# Editing a minibinder against an aldehyde-activating protein

The target was an aldehyde-activating protein from Alphaproteobacteria, possibly a single domain of it, and the binder was a 90-residue miniprotein. Every structure and every effect on binding described here came from computation, with nothing measured in an experiment.

Target sequence: MSERQGSCSCKATRYTLTEEPMFTHVCHCSICKRHTGTAFVTHIFIESAYLEVTEGRVEAYAGQTGSGSEHWVYRCPDCLSALYSHYAGNDQIALVKGGTLDDPASLPPGAHLWVENKVPWIEIPDGVPAFDQNYVAADVWPAASMERRRKAGWG

Starting design: MENVEIKVIENPTFEETSEAYKELRKEAKEHGKMVQVQVYAKDKEEAVEKAFEKLKDYLEKYPENPLMRTLMIFKGEDRYKVIANLVVKE

In the starting model, the binder's second strand lay alongside a target strand, with binder M34 and Q36 making backbone hydrogen bonds to target A60 and V58. The binder's first helix lay across target W72, Y74, D91 and Q92, while its second helix met target R57 and E59. Toward the far end of the paired strand, binder Q38 and Y40 touched target V53 and E52.

Each trial edited the best design so far, called the template, and was compared with it. Edits always refer to binder residues.

## Trial 1: Y21V/Y40L

With Y21V/Y40L, the modelled interface deteriorated. In the first helix, valine still touched target D91 as the tyrosine had, but on the second strand leucine only grazed target E52. Binder R25 also lost its salt bridge to target D91. Both edits replaced a long, hydroxyl-bearing ring with a smaller hydrocarbon, plausibly a poor trade beside acidic residues, though their effects could not be separated.

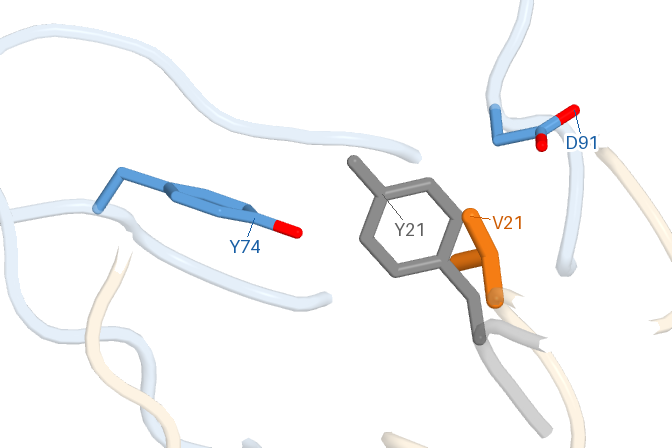
Y21V near target Y74 and D91, with the old side chain in gray, the new one in orange and target residues in blue. The close-ups each come from a single predicted structure, whose polar contacts are dashed; the discussion ignores those that don't recur across predictions.

## Trial 2: T17S/Y21H

The first-helix pair T17S/Y21H was predicted to weaken binding greatly. Binder T17 had only brushed target D91 and Q92, whereas serine hydrogen-bonded to Q92. Histidine kept the tyrosine's contact with target D91 and added a hydrogen bond. Meanwhile, binder A28 reached target W72, and binder F14 lost touch with target A152. These contacts do not readily explain so large a decline, a reminder that extra hydrogen bonds need not improve an interface.

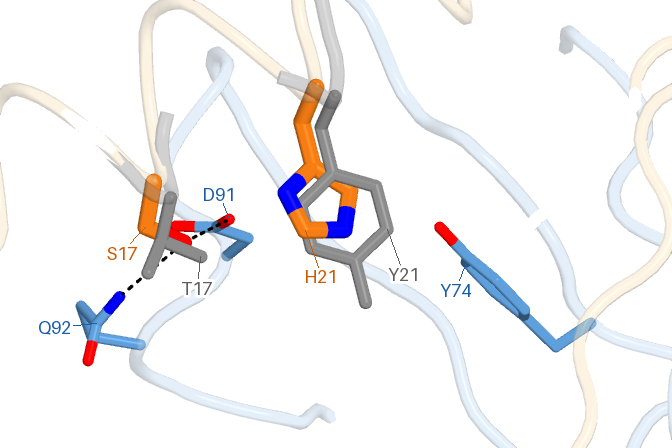
Y21H and T17S with target Y74, D91 and Q92.

## Trial 3: R25L/Y40L

R25L/Y40L made the modelled interface deteriorate sharply, and the binder could no longer be placed reliably. In the template, R25 of the first helix had rested against target W72, hydrogen-bonded to Y74 and formed a salt bridge with D91. Leucine can make neither polar interaction. Since Y40L had left the complex intact in trial 1, suspicion fell on R25L, although it was not tested alone.

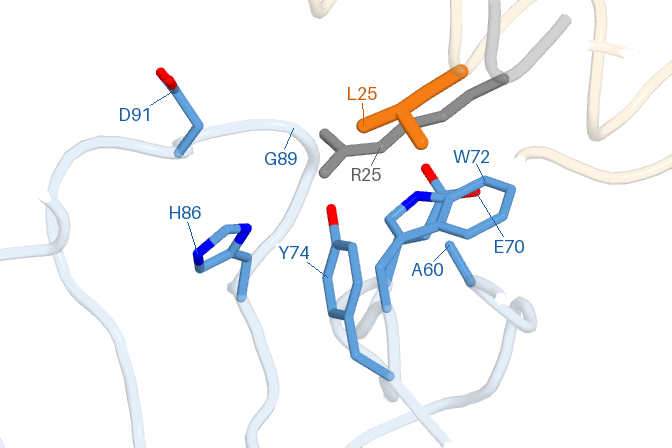
R25L amid target A60, E70, W72, Y74, H86, G89 and D91.

## Trial 4: Y58R

Y58R was predicted to diminish binding substantially. Binder Y58, in the second helix, had lain against target R57 and E59 and hydrogen-bonded to the latter. Arginine formed a salt bridge with target E59 but also brought its positive charge close to target R57. Repulsion from one neighbour may have outweighed attraction to the other.

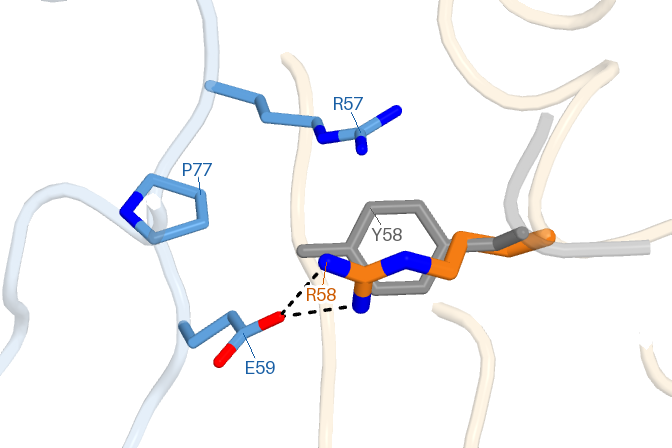
Y58R beside target R57, E59 and P77.

## Trial 5: D57E

The modelled interface deteriorated after D57E. This second-helix aspartate had formed a salt bridge with target R57, but glutamate found no lasting partner. The backbone hydrogen bond from binder K54 to that arginine also disappeared, and binder K61 ended up near it, pairing like charges. The edit preserved charge, so the extra methylene probably disturbed the local geometry.

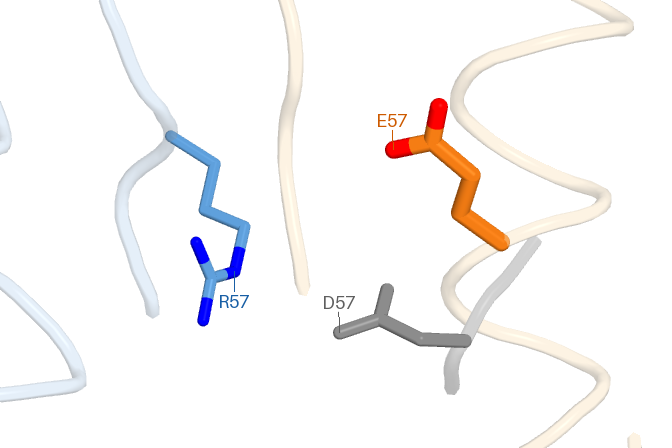
D57E next to target R57.

## Trial 6: R25Y

R25Y was predicted to strengthen binding, and this design became the template. Tyrosine gave up the arginine's salt bridge to target D91 but kept the contact with W72 and the hydrogen bond to Y74, and it now lay against Y74 as well. Along the same helix, binder T17 gained hydrogen bonds to target D91 and Q92, and binder K29 formed a salt bridge with target E70. A ring with a polar tip seemed to suit this aromatic patch better than a flexible, charged chain.

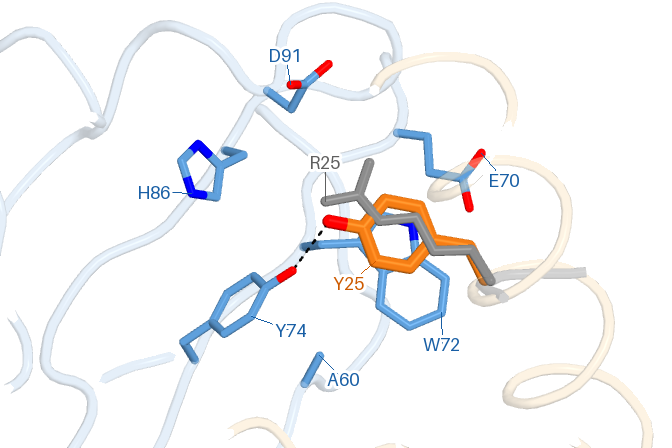
R25Y among target A60, E70, W72, Y74, H86 and D91.

## Trial 7: M34Y

M34Y left predicted binding essentially unchanged, so the template kept its methionine. Both residues touched target A60 and made the same backbone hydrogen bond with it. Strand pairing uses main-chain atoms, which may explain why the side chain could be swapped with so little effect.

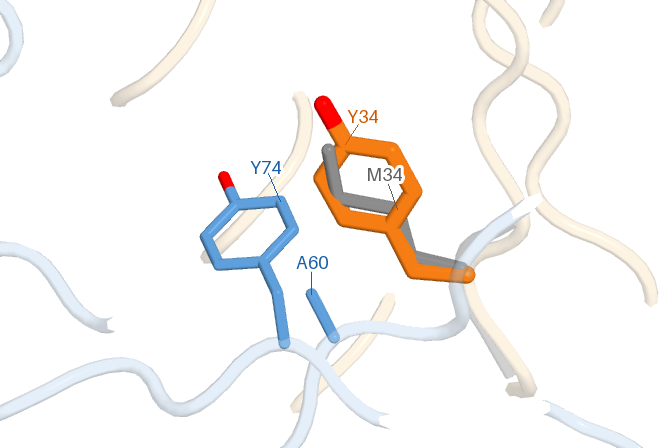
M34Y near target A60 and Y74.

## Trial 8: Y25V/Q36N

Under Y25V/Q36N, the modelled interface deteriorated severely, leaving no trustworthy arrangement of the two proteins. Valine lacked the ring and hydroxyl with which binder Y25 had engaged target W72 and Y74. Binder Q36 had paired with the backbone of target V58 and hydrogen-bonded to Y84, which the shorter asparagine might struggle to reach. Either edit, or both, could have been responsible.

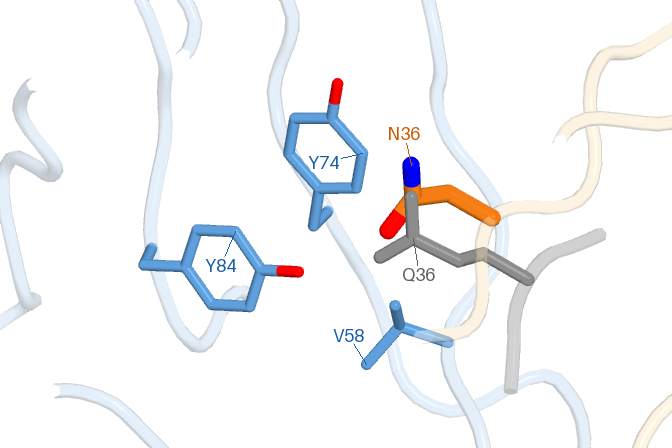
Q36N with target V58, Y74 and Y84.

## Trial 9: F14L/D57E

A large drop in binding was predicted for F14L/D57E. Binder F14, at the start of the first helix, had touched target Q92 and A152, but leucine reached only Q92. Binder T17 lost its hydrogen bonds to target D91 and Q92, and binder V35 lost contact with target R57. This time glutamate kept the salt bridge to target R57, so D57E did not always break it. The smaller residue at position 14 may have loosened the helix, but D57E had already been unfavorable alone and could share the blame.

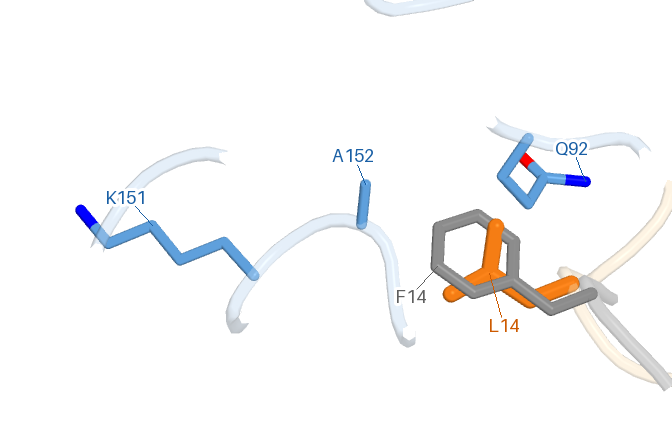
F14L near target Q92, K151 and A152.

## Trial 10: Y58E

Y58E was predicted to weaken binding. Mirroring trial 4, glutamate formed a salt bridge with target R57 while sitting close to the like-charged target E59. Binder D57 and K54 also lost their bonds to target R57. With both charges now tried, the likely lesson was that a neutral tyrosine can lie against this oppositely charged pair without repelling either member.

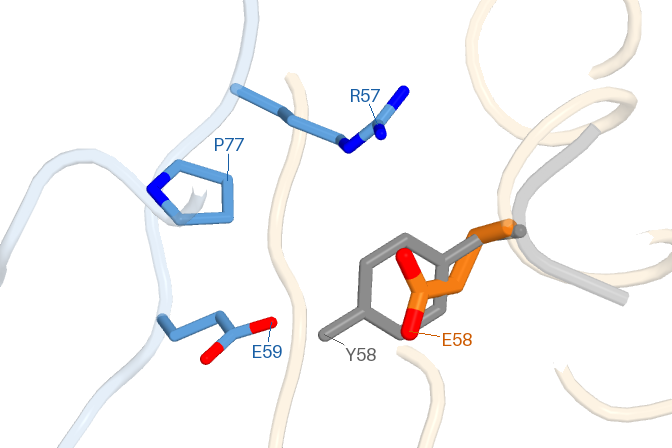
Y58E beside target R57, E59 and P77.

## Trial 11: K33G

The modelled interface deteriorated markedly with K33G. At the start of the paired strand, binder K33 had lain along target E59 and formed a salt bridge with it. Glycine made only glancing contact with target A60 and Y61, and new contacts from binder A28 and M34 to target W72 and Y74, respectively, did not compensate. Besides removing the charge, glycine may have made the strand too flexible.

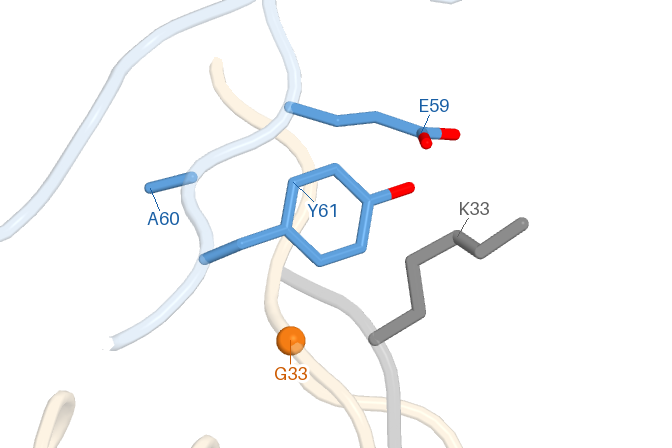
K33G with target E59, A60 and Y61.

## Trial 12: Q38L

Q38L was predicted to diminish binding drastically, and no dependable model of the complex emerged. Binder Q38, further along the second strand, had touched target V53 and hydrogen-bonded to its backbone. Leucine offers similar bulk but no amide, so it probably left a target backbone group without a partner.

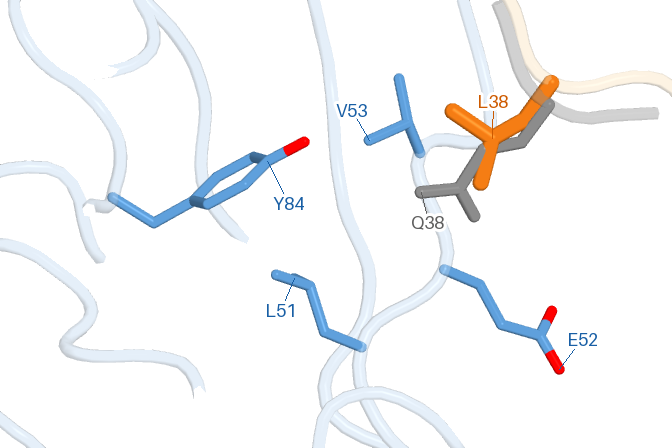
Q38L amid target L51, E52, V53 and Y84.

## Trial 13: Y25F

Y25F was predicted to weaken binding considerably. Phenylalanine still lay against target W72 and Y74, but the hydrogen bond to Y74 was gone. Smaller shifts followed, including a new hydrogen bond from binder S18 to target D91 and loss of the contact between binder V35 and target R57. Because only a hydroxyl was removed, the hydrogen bond was the likeliest cause. Arginine had made it too, whereas leucine and valine could not.

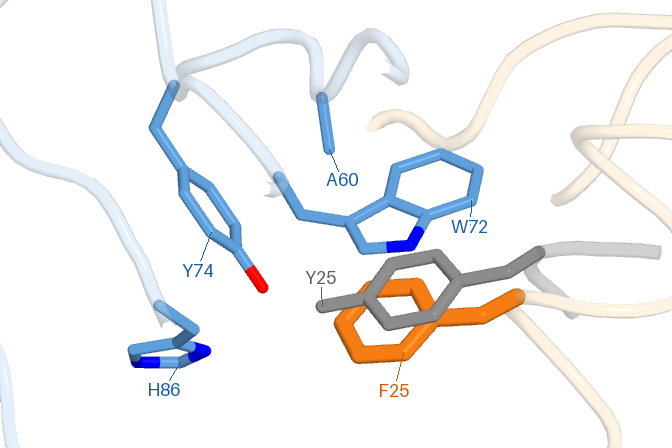
Y25F among target A60, W72, Y74 and H86.

## Trial 14: M34Y/T70I

With M34Y/T70I, the modelled interface held about level, and neither edit was kept. Tyrosine again preserved the contact and backbone hydrogen bond with target A60. Binder position 70, in the third strand, had no consistent contact with the target as either threonine or isoleucine, which fitted its lack of apparent effect.

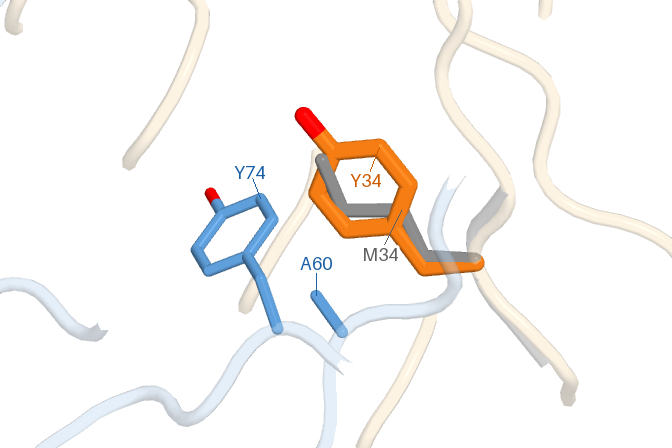
M34Y alongside target A60 and Y74.

## Trial 15: V39F/K81R

The modelled interface improved with V39F/K81R, and both edits were carried forward. In the fourth strand, binder K81 had only skimmed target S48 and A49, but arginine lay against target E52 and hydrogen-bonded to the backbone of V53. Binder position 39, in the second strand, had no sustained target contact before or after.

Binder Y40 switched from resting against target E52 to hydrogen-bonding with it, and binder A28 and Q36 gained contacts with target W72 and V58, respectively. Binder T17 lost its hydrogen bonds. Arginine's long reach and hydrogen-bonding tip offered the most direct explanation, but an indirect contribution from V39F could not be excluded.

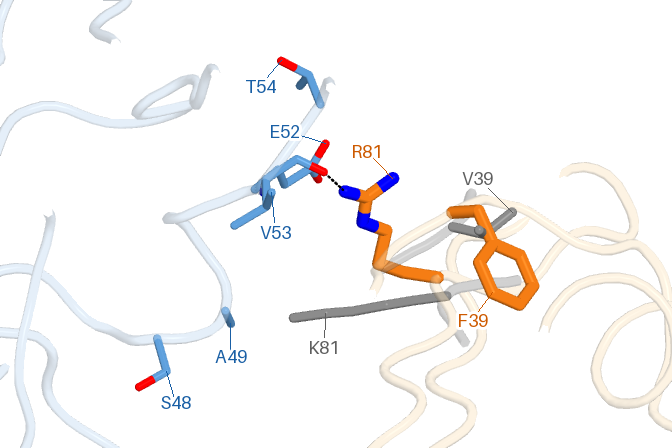
K81R and V39F with target S48, A49, E52, V53 and T54.

## The final design

The best design carried R25Y/V39F/K81R. Its interface was modelled with confidence, and it was predicted to bind far more strongly than the starting design.

Final sequence: MENVEIKVIENPTFEETSEAYKELYKEAKEHGKMVQVQFYAKDKEEAVEKAFEKLKDYLEKYPENPLMRTLMIFKGEDRYRVIANLVVKE

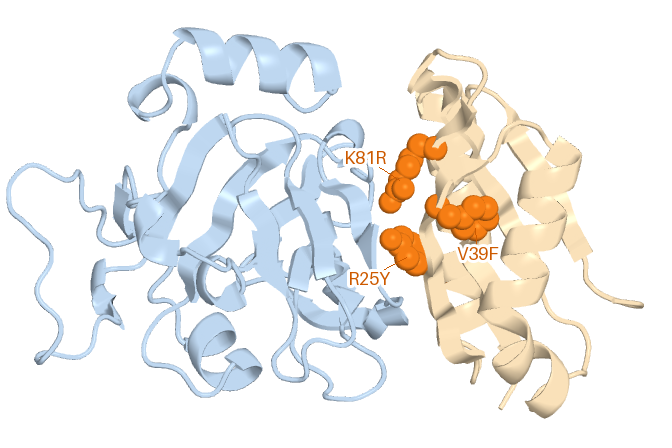
The whole final complex, with the target in pale blue, the binder in pale orange and side chains that differ from the start as orange spheres.

## What this target wants from a binder

The predictions favored a binder strand paired with target V58 and A60, flanked by well-matched polar side chains. These included lysine at binder position 33 for target E59 and glutamine at 38 for the backbone of target V53. Arginine at binder 81 reached that same backbone, though it was tested only together with V39F.

At the target's W72 and Y74 patch, the models preferred tyrosine at binder 25, supplying both a ring and a hydrogen bond. Beside target R57 and E59, they preferred aspartate at binder 57 and neutral tyrosine at 58. Binder F14, Y21, Q36 and Y40 also seemed worth keeping, although each was changed only alongside another edit. Binder positions 34 and 70 tolerated the substitutions tried.

The predictions argued against purely hydrophobic residues at binder 25 or 38, glycine at 33, a longer acid at 57 and either charge at 58.